Q: A phenylalanine sits amid the helical binding site on this acyl carrier protein from Spartinivicinus. How does an 88-residue minibinder meet it?

Target: MIVDQVVIDQNIIKQKIKSYICSLRDIGGIKLDDDLPLLKLNILDSISLFELIAYLQQEFGMLIPMESIKPENFHSISAICHMVQDYLEQ

Starting binder: SIEELIAILLENAAERSGNPREAFKKVLKGFILFLKRQRKLMGGFSEKLEEAIKKVLKLFRKFMKKYVPDWEEFYEEIKKEFKRELNQ

Folding the sequences together gives this model.
Amino acid sequence: MIVDQVVIDQNIIKQKIKSYICSLRDIGGIKLDDDLPLLKLNILDSISLFELIAYLQQEFGMLIPMESIKPENFHSISAICHMVQDYLEQ
Amino acid sequence: SIEELIAILLENAAERSGNPREAFKKVLKGFILFLKRQRKLMGGFSEKLEEAIKKVLKLFRKFMKKYVPDWEEFYEEIKKEFKRELNQ
């Protein structure tokens, strides 16, 4: 497991997150910039937020604790990426 | 907190929908799916998650009172649906 936990480039994590969000919903050609406000723009809505949580847990082999399910960690691609990196670098 | 996230989802749902009853049911459905997955992954609900569930249900009540004219009946319907779906 540790040997398989290669240091993952932030850009790879961000790309996976962006691709998954686009697979869940039609975002109407909006470019998913790293700081785009996902909650304010309702890009992460009721269904897409919880599908994203499930995806992150499966894709990165992580269990996201309840304390991390908060607006500070999900408001943008950058916030989600930092949360994922923190768990992978443990 | 998760209840802060749910509050954002509920506010967006109320603001962006002409049918707040249907919009709030969608938020509830998403939350129920999340709970089912967490129960499967963790083998049950922790005390923290049980407390969060209580806070989220109070939050639904608050938003229904604000946006739904017959909110008391709707809230009772939602509580019954919540119990039924979680027991499946």

A: That residue, target F50, touches binder I6 and F34. The binder's first helix also covers target L39, L49 and P71, its second reaches E51 and L63, and its third meets M66 and E67. All structures and binding effects here are computed, and would need experiments to confirm them. Each mutant is built on and compared with the incumbent, the best design so far.

Q: What do I2D, N12A and F34G do together?

A: Predicted affinity decreases sharply. In the incumbent, binder I2 lies against target M66 and I69, N12 hydrogen-bonds to the target's L39 backbone, and F34 covers target F50 and I69. The mutant cannot be placed reliably. Lost hydrophobic packing is a plausible cause, but no substitution is isolated.

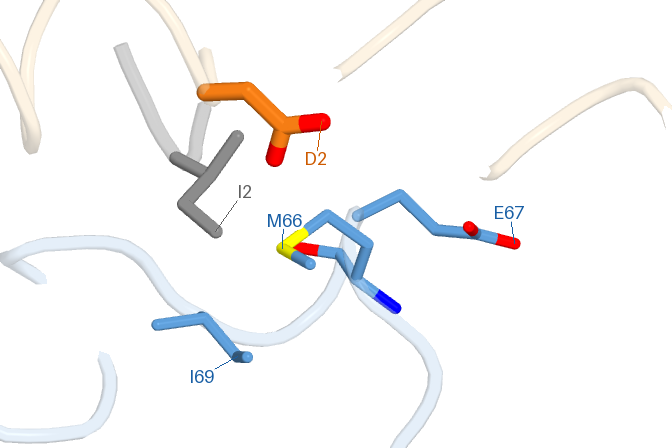
I2D near target M66, E67 and I69, with the old side chain gray, the new one orange and target residues blue. The close-ups each come from a single predicted structure, whose polar contacts are dashed; the text goes by what most predictions agree on, which may be fewer bonds.

Q: And F31K alone?

A: It ranks far lower. Binder F31, in helix 2, only grazes target F50, yet with lysine no dependable binding arrangement emerges. A charge may be poorly tolerated beside this hydrophobic patch, or may disturb the binder's fold.

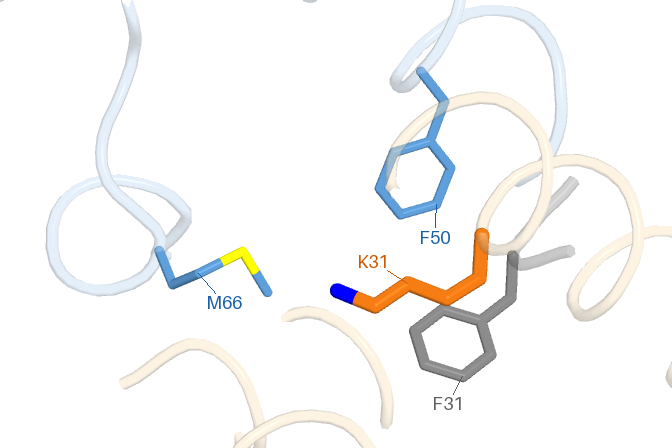
F31K beside target F50 and M66.

Q: How about S1G, L5I and L41P?

A: Predicted affinity decreases. The binder's first residue stays peripheral, position 5 trades target L39 for F74, and position 41 lets go of target L63. Proline may also distort helix 2, though its share is unknown.

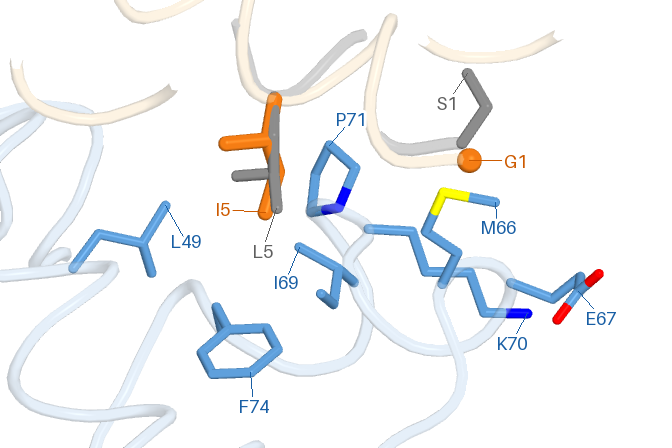
L5I and S1G with target L49, I69, K70, P71 and F74.

Q: What happens with S1V, F31M and F34W?

A: They are predicted to destabilize the complex greatly. Binder positions 1 and 31 still make only glancing contact, while W34 keeps target F50 and I69 and adds M66. The contacts don't explain the drop.

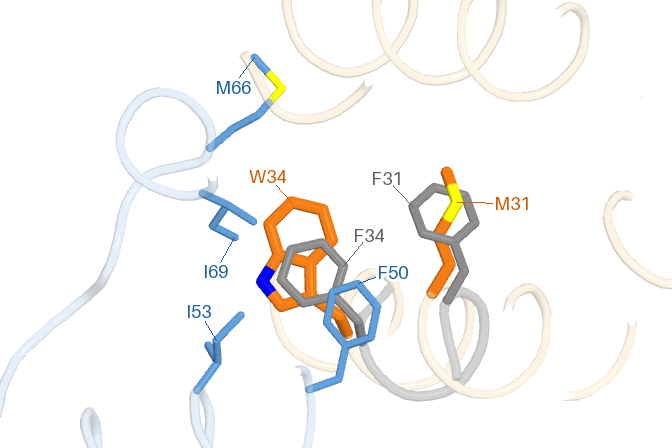
F34W and F31M among target F50, I53, M66 and I69.

Q: And G30N, F31I and R37S?

A: This mutant ranks much lower. Binder N30 and I31 both settle against target F50, but serine gives up R37's salt bridge to target E51 and its hydrogen bond to the F50 backbone. Those losses may outweigh the gains, which include hydrogen bonds from binder Q38 to the target backbone.

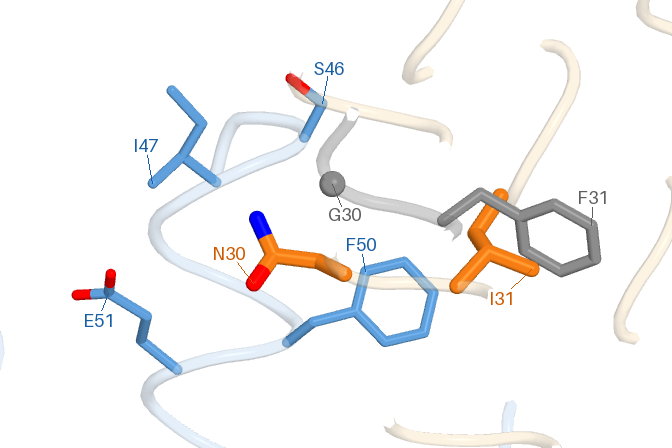
G30N and F31I facing target S46, I47, F50 and E51.

Q: What does K48A do?

A: Predicted affinity increases, and this becomes the incumbent. Binder K48, in helix 3, forms a salt bridge with target E67, whereas alanine has no lasting contact, so the contacts don't account for the gain. Perhaps the ion pair is worth little and alanine helps the helix.

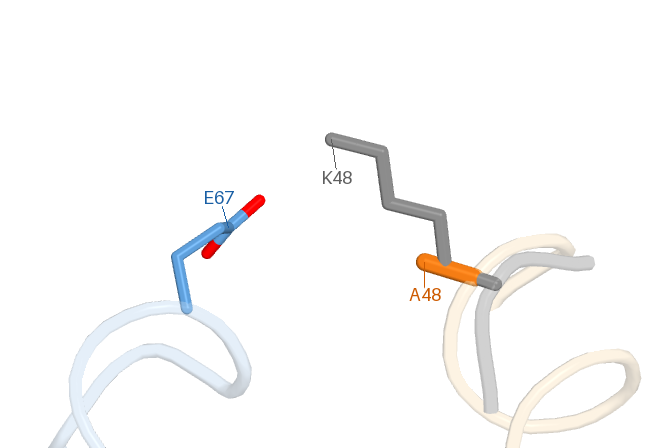
K48A near target E67.

Q: With A48 carried forward, what about I8L, R16Y and Q38D?

A: The mutant ranks far lower. Binder position 8 loses target L39, and position 38 loses the incumbent's hydrogen bond to target Q57, although Y16 gains one to the target's K40 backbone. Aspartate may also suit this acidic target poorly.

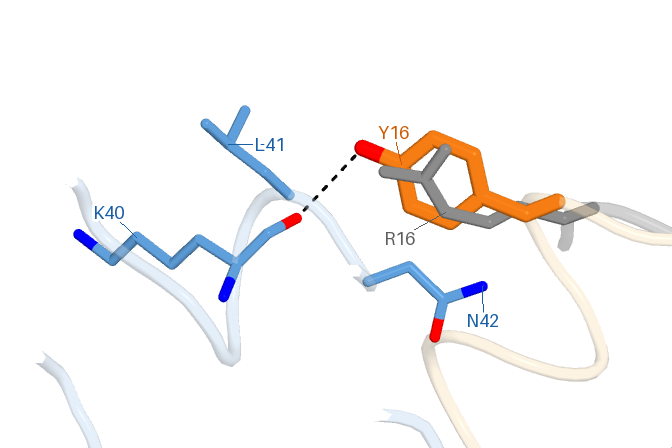
R16Y beside target K40, L41 and N42.

Q: How do L5G, N12R and Q38I fare?

A: Predicted affinity decreases steeply, and the mutant's placement is uncertain. Glycine removes the leucine side chain nestled among target L39, L49, I69 and P71, while the other substitutions replace hydrogen-bond partners of target L39 and Q57. Any of these could contribute.

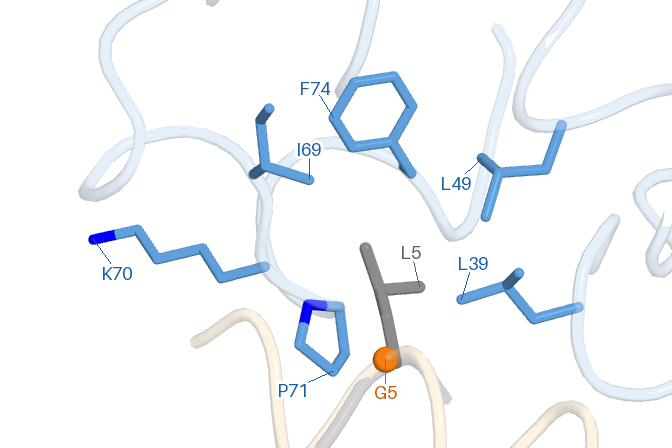
L5G, with the mutant laid onto the earlier design's pose, among target L39, L49, I69 and P71.

Q: What about G30M, F31Y and A52E?

A: These are predicted to stabilize the complex, and all join A48 in the new incumbent. Where glycine hardly reaches the target, binder M30 spreads across target S46, I47, F50 and E51. Binder Y31 keeps a ring against F50, and position 52 loses a faint contact with target M66. Filling the space at position 30 is a plausible benefit, but the credit belongs to the set.

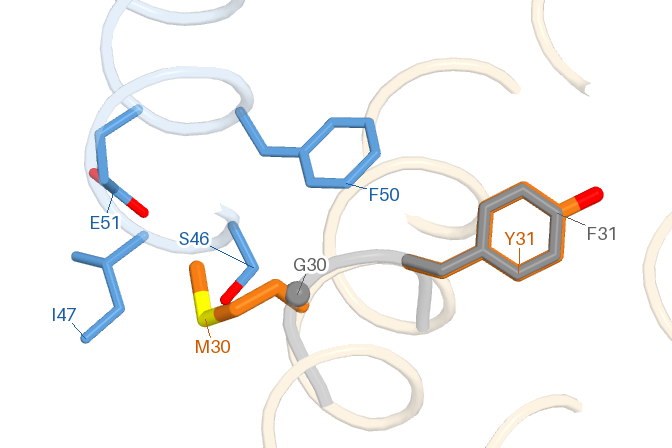
G30M and F31Y facing target S46, I47, F50 and E51.

Q: Suppose K26Y comes with the reversions M30G and Y31F?

A: That ranks much lower. Binder Y26 keeps target I47 and adds a hydrogen bond to D45, but positions 30 and 31 now merely brush target F50. The new bond apparently cannot make up for thinner packing.

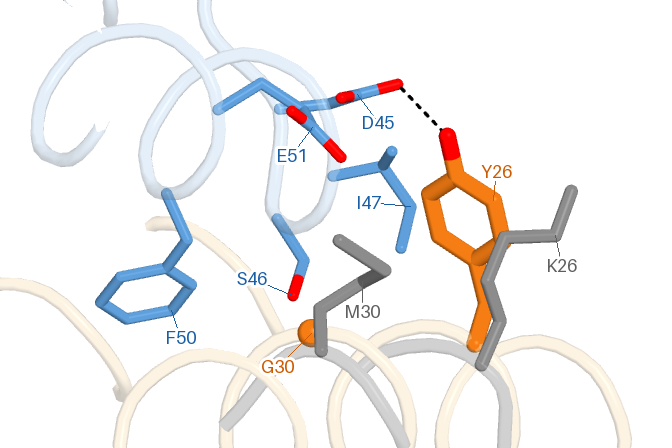
M30G and K26Y with target D45, S46, I47 and F50.

Q: And S1L, K26T and V27Y?

A: A large decrease in predicted affinity follows. Each position keeps its partners: L1 skims target I69, K70 and P71, T26 meets target I47, and Y27 meets target S46. Elsewhere, binder I8, L9 and M30 lose target L39, F50 and S46 respectively, suggesting a shifted fit.

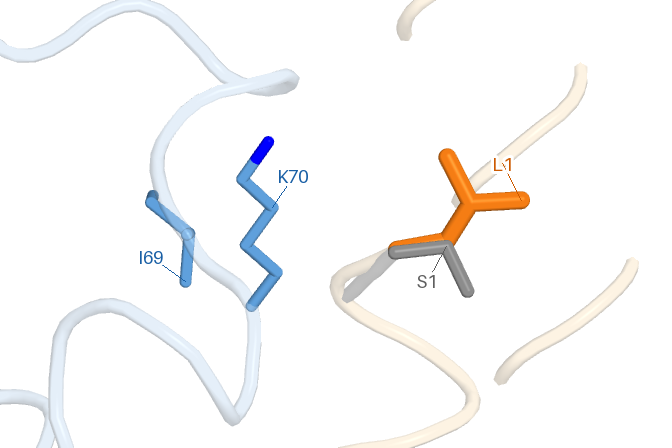
S1L near target I69 and K70.

Q: What comes of E4R, R16K and V27I?

A: Predicted affinity is essentially unchanged, so the incumbent stays. Binder R4 turns a like-charge pairing with target E72 into a salt bridge, and I27 keeps target S46. However, binder K16 loosens from target N42, and binder L9 loses target L49 and F50. The effects may cancel.

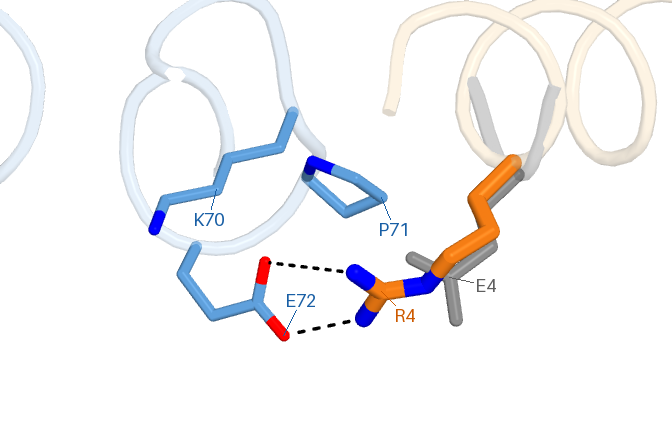
E4R beside target K70, P71 and E72.

Q: What does I8V do alone?

A: It ranks about level and is not kept. The shorter side chain leaves target P71 and scarcely reaches L39, suggesting that this helix 1 position can spare some packing.

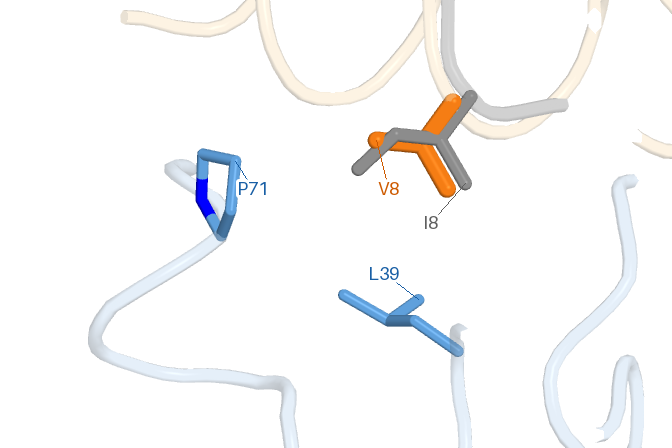
I8V near target L39 and P71.

Q: How about K26Y and M30G with M42Q?

A: They are predicted to destabilize the complex. Binder Y26 again hydrogen-bonds to target D45, G30 gives up methionine's packing, and Q42 largely withdraws from target L63. Both mutants pairing Y26 with G30 rank lower, though neither separates their effects.

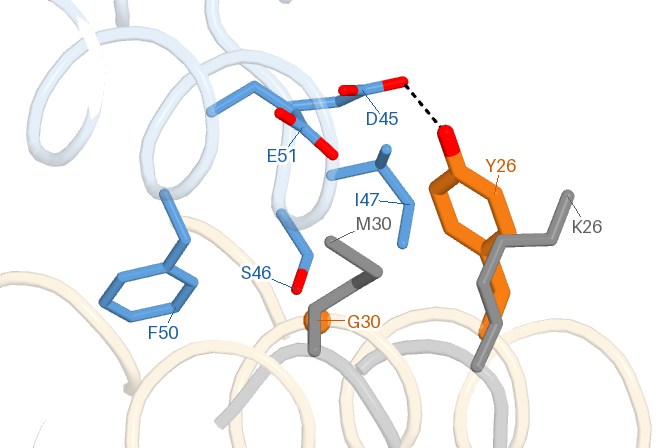
M30G and K26Y alongside target D45, I47, F50 and E51.

Q: And M30Q?

A: The ranking holds about steady, and the incumbent keeps M30. Glutamine still lies across target S46, I47 and F50, though not E51. A long, flexible side chain may matter more here than methionine's particular chemistry.

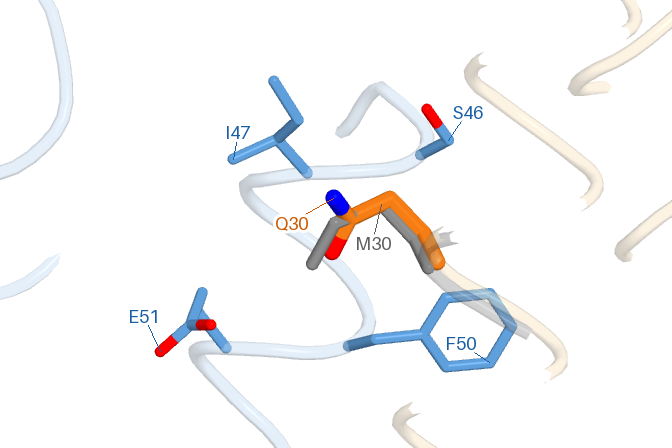
M30Q facing target S46, I47, F50 and E51.

Q: What happens with F34M?

A: Predicted affinity decreases greatly. Methionine keeps target F50, M66 and I69 and trades I53 for L49. Meanwhile, binder I2 loses its backbone hydrogen bond to target I69, and binder L9 loses target L49 and F50. The rigid phenyl ring may help seat both helices.

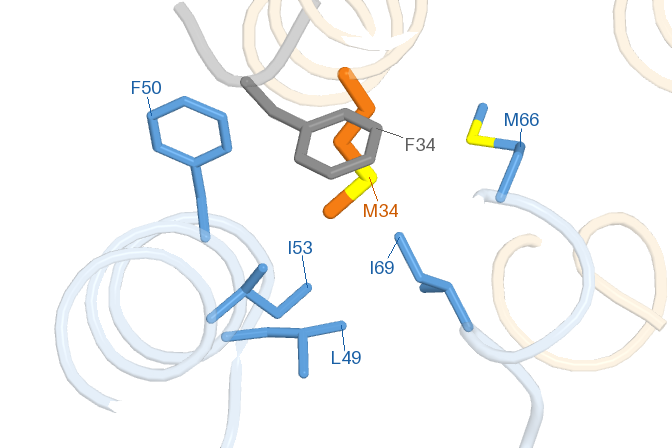
F34M among target L49, F50, I53, M66 and I69.

Q: Which design is best overall?

A: The one carrying G30M, F31Y, K48A and A52E, which ranks far higher than the start.

Its sequence: SIEELIAILLENAAERSGNPREAFKKVLKMYILFLKRQRKLMGGFSEALEEEIKKVLKLFRKFMKKYVPDWEEFYEEIKKEFKRELNQ

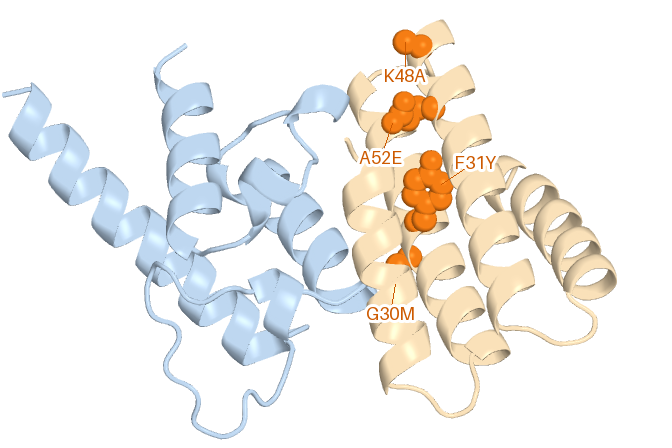
The whole final complex, with the target pale blue, the binder pale orange and side chains that differ from the start as orange spheres.

Q: So what does this target want from a binder?

A: The predictions favor close hydrophobic packing around target F50. On binder helix 2, that means phenylalanine at 34, an aromatic ring at 31 and a long side chain such as methionine or glutamine at 30. On helix 1, L5 and L9 cover the patch around target L49, while position 8 tolerates valine. Binder N12, R37 and Q38 supply polar links to the target's L39 backbone, E51 and Q57, though their individual worth is untested. At binder position 48, alanine is favored over lysine.

The predictions argue against lysine at 31 and methionine at 34 and, less certainly, against glycine at 5, 30 or 34, tryptophan at 34 and proline in helix 2. They give no reason to trade central packing for a new salt bridge or hydrogen bond at the edge.